The site on this lupeol synthase-like protein from Pentapetalae posed a mixed chemical problem. Its helices and loops presented hydrophobic side chains among charged and polar ones, so a 63-residue minibinder had to cover the greasy parts without leaving the polar groups stranded. Every structure and outcome here was computed, not measured.

Target sequence: MLGLVIFRELYPNHRRKEIDQSISKSIHFIESTQNPDGSWYGCWGVCYTYGTWFAVEGLKGVGKNYHNCSALRKACQFLLSKQLPNGGWGESYLSSQNKVYTNLEGNRANIVQTSWALLSLIGAGQAEIDPIPIHRGMKLLINLQLEDGDFPQPDATGVFFRNCFLNYASYRMIFPIWALGEYRSRVLHT

Starting binder: GRSFREFFQALEFLEVIAEILEAMRKKGILSAEEFEEAQKRIESRTEKQYRKALKFFRKSLRN

Backbone model:
């Protein structure tokens, strides 16, 4: 979907009707597969937080925002309802087995899950409505990043892709950096 | 090499965090106590990264 949106911007008249139809079908699919609670279930055994982040990124990429897209508003409601008292998110890989959002034992926050939730809230436009949950989550994310230790022992955040070319350590590095960058540019405007 | 890349990436990451913390402090999102605690952690992590780089250099010189 995002590749077609970029192509359409560069070549606005090339096969325009076919490209518009494909993008529209993809938007409809994303919106129609949203769960009643506002989440998306991730394919291949990944969690609801990941599924929601993936769907939000897709809708954001086609120009949807908080004001023009009810699916994004529902996604924000879902993620806010799952925020831990410490500001983070800590969905367990057991969510896929239970088929319901399941917190990690002890309601612990997880850095990758917190990053996905923050990226989703920022991408869906939650900061324009109420940025306080985002600030709380970012404080936790930063504290987790600055924790003194070589490698925090990761809780299971989900399964690797079937091809297994992505590893868990890369997720811990990439997604927190991404969330920090989006926070700086879109919430703090620096 | 690869160890140098990791060292520089860690320092760049800590610089981004420091910029964000300063912006949060200026906007009133962090208290003075929260900001000072985070700064102490940045100093600790930065020192750890320099010690790793020195250990790597010493190994390289022994070969």

Residues numbered 135 and above belong to the target, and the lower numbers to the binder. A script chose the swaps and applied them to the incumbent, meaning the best design so far.

## Design 1: positions 19, 20 and 29

The first design had tyrosine in place of Glu19, methionine in place of Ile20 and glutamine in place of Ile29. On helix 1, Glu19 had formed a salt bridge with the target's Arg184, and Ile20 had rested against Leu180, Tyr183 and Arg184. Ile29, in the loop, had touched His135 and made a backbone hydrogen bond to Lys139.

On this prediction, the swaps would make binding much weaker. No reliable pose emerged, leaving the lost charge pair as just one suspect.

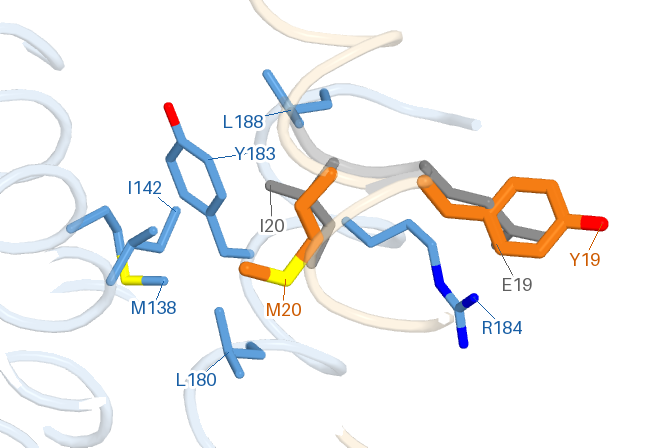
Tyr19 and Met20 overlaid on the incumbent's pose near Leu180, Tyr183 and Arg184, with old side chains gray, new ones orange and target residues blue. The close-ups each come from a single predicted structure, whose polar contacts are dashed; the text goes by what most predictions agree on, which may be fewer bonds.

## Design 2: positions 20, 41 and 44

Phenylalanine went in place of Ile20, phenylalanine in place of Arg41 and arginine in place of Ser44. On helix 2, Arg41 had hydrogen-bonded to the target's Asn143 and leaned on Leu146, while Ser44 had grazed Asp148.

Introduced into the incumbent, these produced a large predicted loss in binding. The model could not place the binder with confidence, and either ring may have been too bulky.

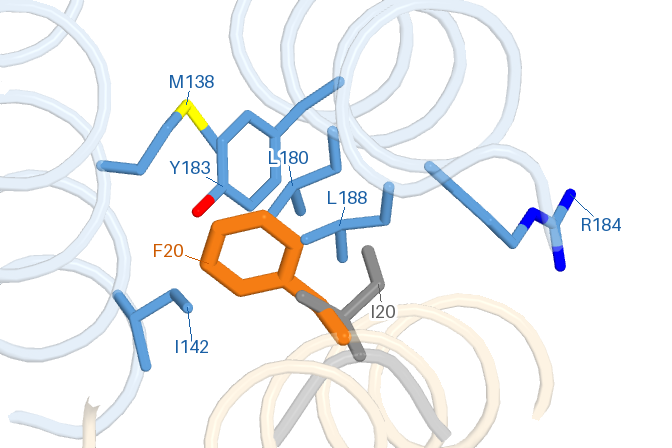
Phe20 overlaid on the incumbent's pose near Leu180, Tyr183 and Arg184.

## Design 3: positions 19, 34 and 38

This design combined tyrosine in place of Glu19, leucine in place of Glu34 and valine in place of Ala38. The glutamates had paired with the target's Arg184 and Lys139 respectively, and Ala38 had just reached Leu146.

The set was predicted to be highly detrimental to binding. There was no dependable pose, but removing both salt bridges was a plausible cause.

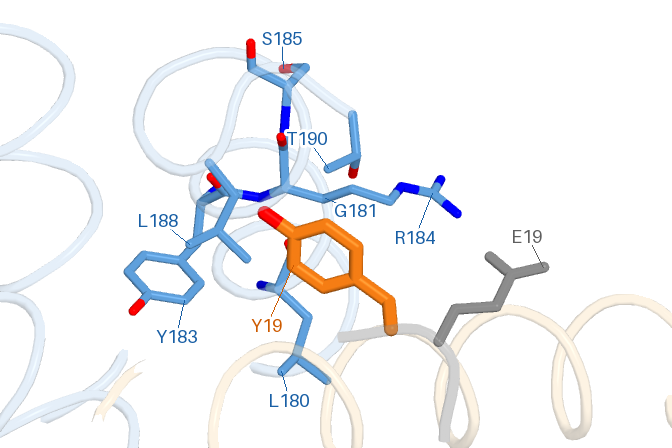
Tyr19 overlaid on the incumbent's pose near Tyr183 and Arg184.

## Design 4: positions 16, 17 and 44

Next came aspartate in place of Val16, valine in place of Ile17 and arginine in place of Ser44. Ile17 had packed against the target's Leu146, while Val16 and Ser44 had brushed Arg184 and Asp148.

Applied to the incumbent, the swaps were about binding-neutral in the model. Asp16 gained a salt bridge to Arg184, Val17 kept Leu146 and Arg44 found no lasting partner. With Glu19 already serving Arg184, a second acid perhaps added little.

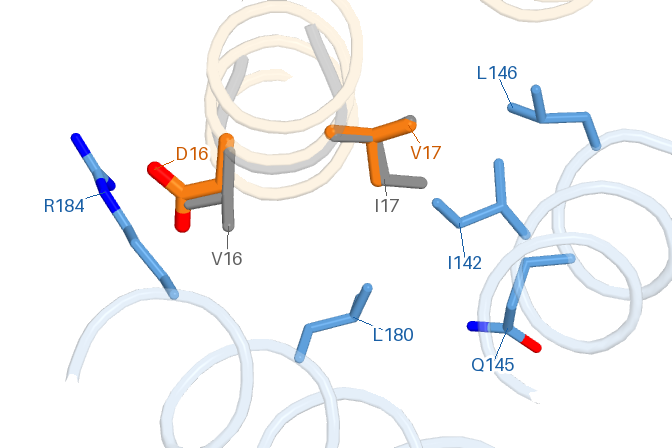
Asp16 and Val17 with the target's Leu146, Leu180 and Arg184.

## Design 5: positions 19, 21 and 48

The swaps were aspartate in place of Glu19, phenylalanine in place of Leu21 and glutamate in place of Lys48. Glu19 had paired with the target's Arg184, Leu21 had met Ile142, and Lys48 had skimmed Asp148 and Gly149.

Once they were introduced, the design became a weaker predicted binder. Yet Asp19 kept the bridge, Phe21 reached both Ile142 and Leu146, and Phe13 and Arg45 picked up contacts. That left the loss unexplained, although Glu48, now disengaged, may have been repelled by Asp148.

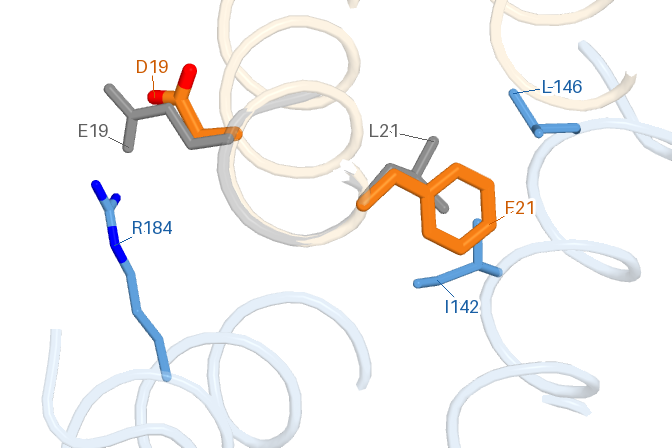
Asp19 and Phe21 with the target's Ile142, Leu146 and Arg184.

## Design 6: positions 24, 30 and 41

This one carried isoleucine in place of Met24, glutamate in place of Leu30 and tyrosine in place of Arg41. Met24 had lain against the target's Tyr183 and Leu188, Leu30 against Lys139, and Arg41 against Asn143 and Leu146.

On this prediction, binding would be far weaker. No trustworthy pose resulted. Branched isoleucine may have lacked methionine's reach, but the other swaps were equally suspect.

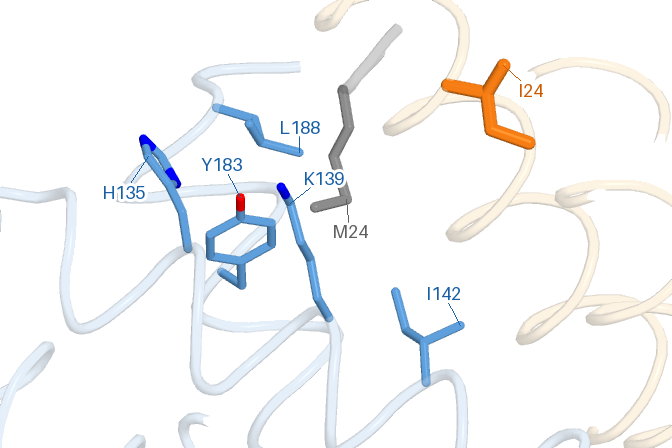
Ile24 overlaid on the incumbent's pose near Lys139, Tyr183 and Leu188.

## Design 7: positions 21, 41 and 52

Isoleucine went in place of Leu21, glutamate in place of Arg41 and glutamate in place of Lys52. Leu21 had touched the target's Ile142, Arg41 had engaged Asn143 and Leu146, and Lys52 had had no steady partner.

The swaps produced no net change in predicted binding. Ile21 held Ile142, Glu52 stayed free, and Glu41 kept Leu146 but lost the Asn143 hydrogen bond, which therefore looked dispensable.

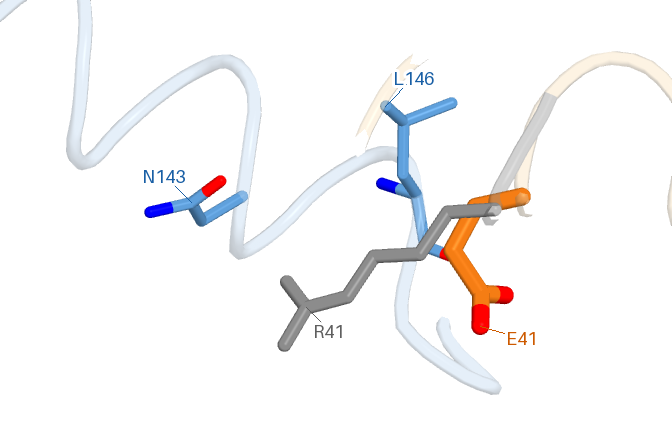
Glu41 with the target's Asn143 and Leu146.

## Design 8: positions 34, 41 and 44

Here the binder had aspartate in place of Glu34, glutamate in place of Arg41 and alanine in place of Ser44. The old residues had met the target at Lys139, at Asn143 and Leu146, and faintly at Asp148, respectively.

The combination was predicted to be detrimental to binding. Asp34 and Ala44 lost their partners and Glu41 kept only Leu146, though Met24 and Arg45 gained contacts. Since Glu41 had been tolerated in design 7, the likelier cause was aspartate being one carbon too short for Lys139.

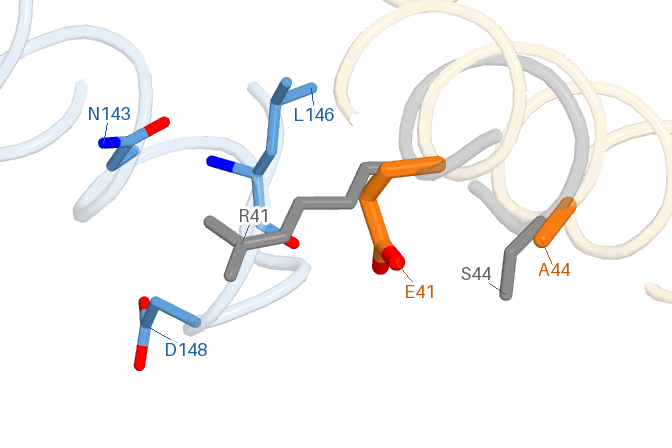
Glu41 and Ala44 with the target's Asn143, Leu146 and Asp148.

## Design 9: positions 17, 24 and 44

This design took tryptophan in place of Ile17, isoleucine in place of Met24 and tyrosine in place of Ser44. Ile17 had contacted the target's Leu146, Met24 had covered Tyr183 and Leu188, and Ser44 had grazed Asp148.

In the model, these strongly disfavored binding. The binder's placement was uncertain. Tryptophan may have crowded the interface, though Ile24 had also featured in design 6.

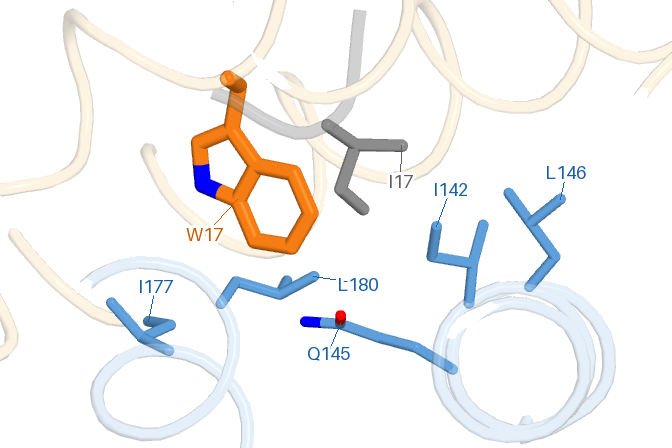
Trp17 with the target's Ile142, Gln145, Leu146 and Leu180.

## Design 10: positions 20, 42 and 45

The swaps were valine in place of Ile20, asparagine in place of Ile42 and valine in place of Arg45. Ile20 had sat on the target's Leu180, Tyr183 and Arg184, and the other two on Leu146.

With these introduced, the design became a tighter predicted binder, and the new incumbent. Val20 kept Leu180 and Tyr183, Asn42 kept Leu146, and Val45 touched Leu146 and Gly149. Met24 let go of Leu188, but Phe13 gained Met173, Val16 gained Leu180 and Ile17 gained Gln145. Trimming bulk may have let helix 1 settle closer, although no swap was tested alone.

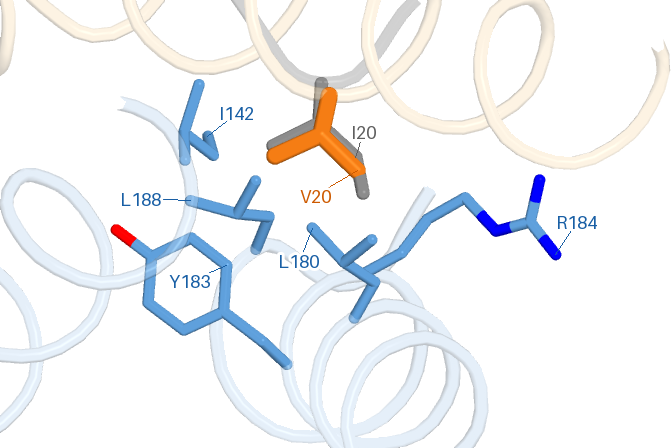
Val20 with the target's Leu180, Tyr183 and Arg184.

## Design 11: positions 13, 16 and 49

Leucine went in place of Phe13, isoleucine in place of Val16 and leucine in place of Gln49. Phe13 had nestled among the target's Gln145, Met173, Pro176 and Leu180, Val16 had touched Ile177 and Leu180, and Gln49 had brushed Gly149.

On this prediction, binding would be essentially no different. Leu13 met Gln145, Phe151, Pro176 and Ile177, Ile16 met Leu180 and Arg184, and Leu49 had no stable contact. One hydrophobic arrangement apparently substituted for another.

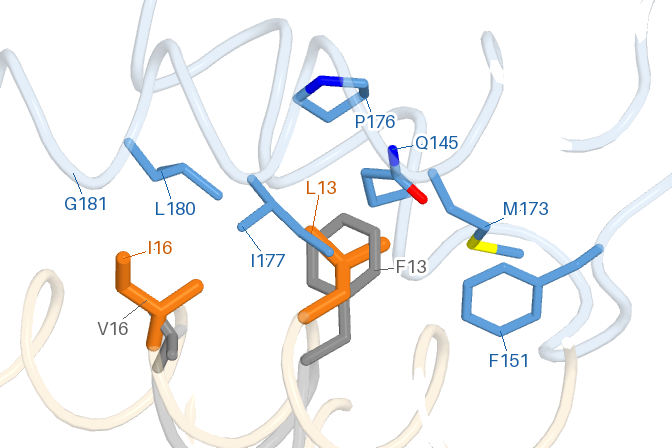
Leu13 and Ile16 with the target's Phe151, Pro176, Ile177 and Leu180.

## Design 12: positions 24, 30 and 42

This design had glutamine in place of Met24, proline in place of Leu30 and histidine in place of Asn42. The old residues had rested on the target's Tyr183, Lys139 and Leu146, respectively.

Introduced into the incumbent, the swaps produced a steep predicted loss in binding. No convincing pose was found. Glutamine may have been too polar for Tyr183, or proline may have distorted the loop.

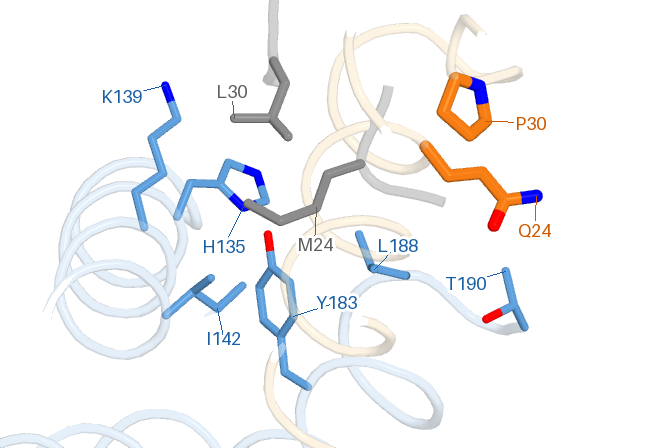
Gln24 and Pro30 overlaid on the incumbent's pose near Lys139 and Tyr183.

## Design 13: positions 6, 19 and 34

Next were leucine in place of Glu6, arginine in place of Glu19 and phenylalanine in place of Glu34. Glu6 had lacked a steady partner, while the others had paired with the target's Arg184 and Lys139.

These were predicted to be severely detrimental to binding, and the pose was unresolved. As in design 3, both bridging acids were gone, and Arg19 may also have repelled Arg184.

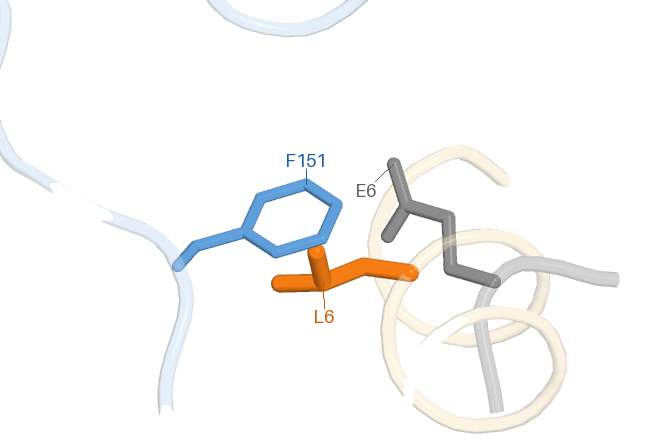
Leu6 overlaid on the incumbent's pose near Phe151.

## Design 14: positions 9, 14 and 38

The binder received leucine in place of Gln9, tyrosine in place of Leu14 and phenylalanine in place of Ala38. Gln9 had only skimmed the target's Met173, and the other two had barely reached Leu146.

Applied to the incumbent, the swaps favored binding in the model, and all were carried forward. Leu9 packed against Met173, Tyr14 hydrogen-bonded to Gln145 and lay over it and Leu146, and Phe38 covered Ile142, Asn143 and Leu146. Arg2 also paired with Asp150, while Phe13 and Val16 gave up Met173 and Leu180. Filling loosely occupied space probably helped, though the credit could not be divided.

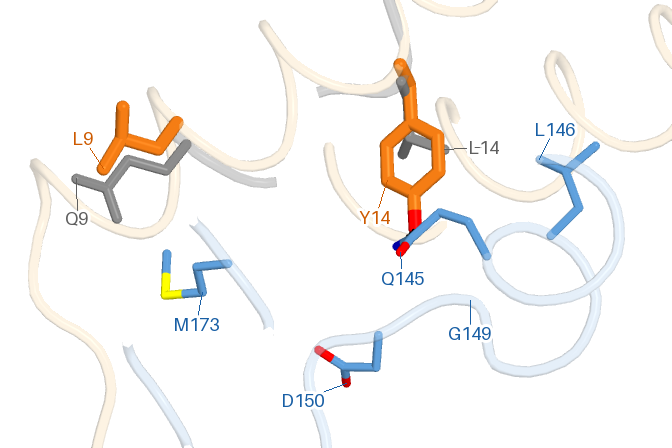
Leu9 and Tyr14 with the target's Gln145, Leu146 and Met173.

## Design 15: positions 21, 47 and 49

Isoleucine went in place of Leu21, valine in place of Glu47 and leucine in place of Gln49. Leu21 had touched the target's Ile142, Glu47 had been unengaged, and Gln49 had hydrogen-bonded to Gly149's backbone.

The design became neither a tighter nor a weaker predicted binder. Ile21 kept Ile142, Val47 and Leu49 made no lasting contact, and Ala23 slipped off Leu188. The lost hydrogen bond seemed to matter little.

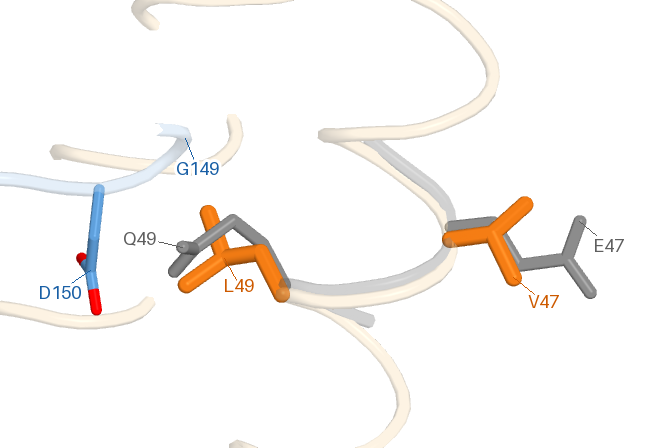
Val47 and Leu49 with the target's Gly149 and Asp150.

## Design 16: positions 17, 23 and 49

This design had methionine in place of Ile17, glutamate in place of Ala23 and leucine in place of Gln49. Ile17 had met the target's Gln145 and Leu180, Ala23 had met Leu188, and Gln49 had bonded to Gly149.

On this prediction, binding would be about the same. Met17 added Ile142, Glu23 added Thr190 and Leu49 just brushed Asp150. These gains may have been too superficial to count.

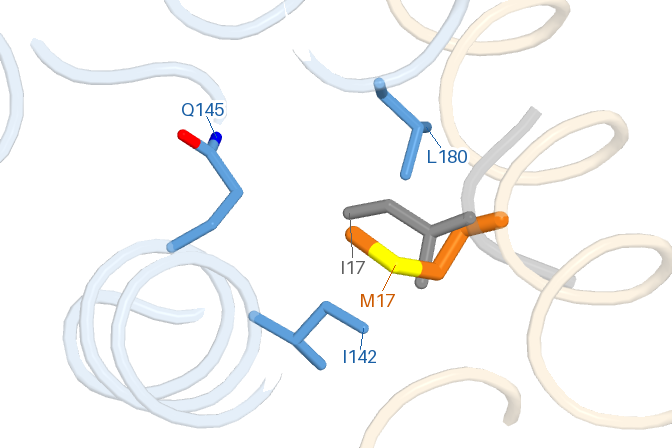
Met17 with the target's Ile142, Gln145 and Leu180.

## What this target wants

The best overall was design 14, carrying Leu9, Tyr14, Val20, Phe38, Asn42 and Val45. It was predicted to bind far better than the start, with a confidently modelled interface.

Final binder: GRSFREFFLALEFYEVIAEVLEAMRKKGILSAEEFEEFQKRNESVTEKQYRKALKFFRKSLRN

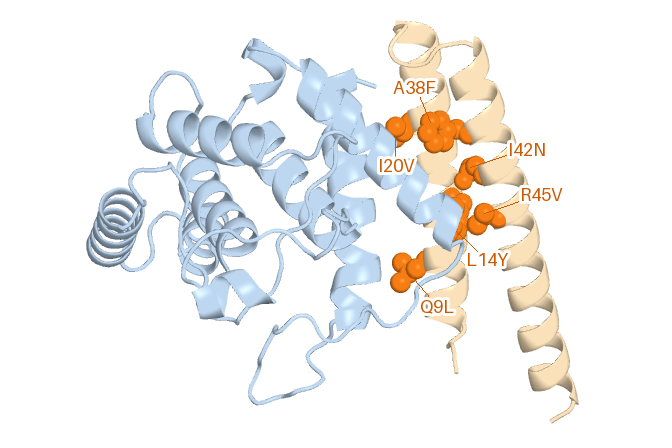
The final complex, with the target pale blue, the binder pale orange and the changed side chains as orange spheres.

Because swaps always came in threes, these preferences are inferences. The predictions favored a hydrophobic face on helix 1: leucine at 9 for the target's Met173, phenylalanine or leucine at 13 for Pro176 and Ile177, and aliphatic residues at 17 and 21. Compact valine suited position 20, against Leu180 and Tyr183. Rings were favored at 14 and 38, around Leu146, with tyrosine also supplying a hydrogen bond to Gln145. Smaller residues at 42 and 45 accompanied a gain.

The predictions also favored keeping Glu19 for the target's Arg184, Glu34 for Lys139, and Met24, Ile29 and Leu30 in and near the loop, since every design that altered one fared worse. The things to avoid were removing or shortening those acids and putting rings at 17, 20, 21 or 41. Extra contacts alone did not ensure better predicted binding.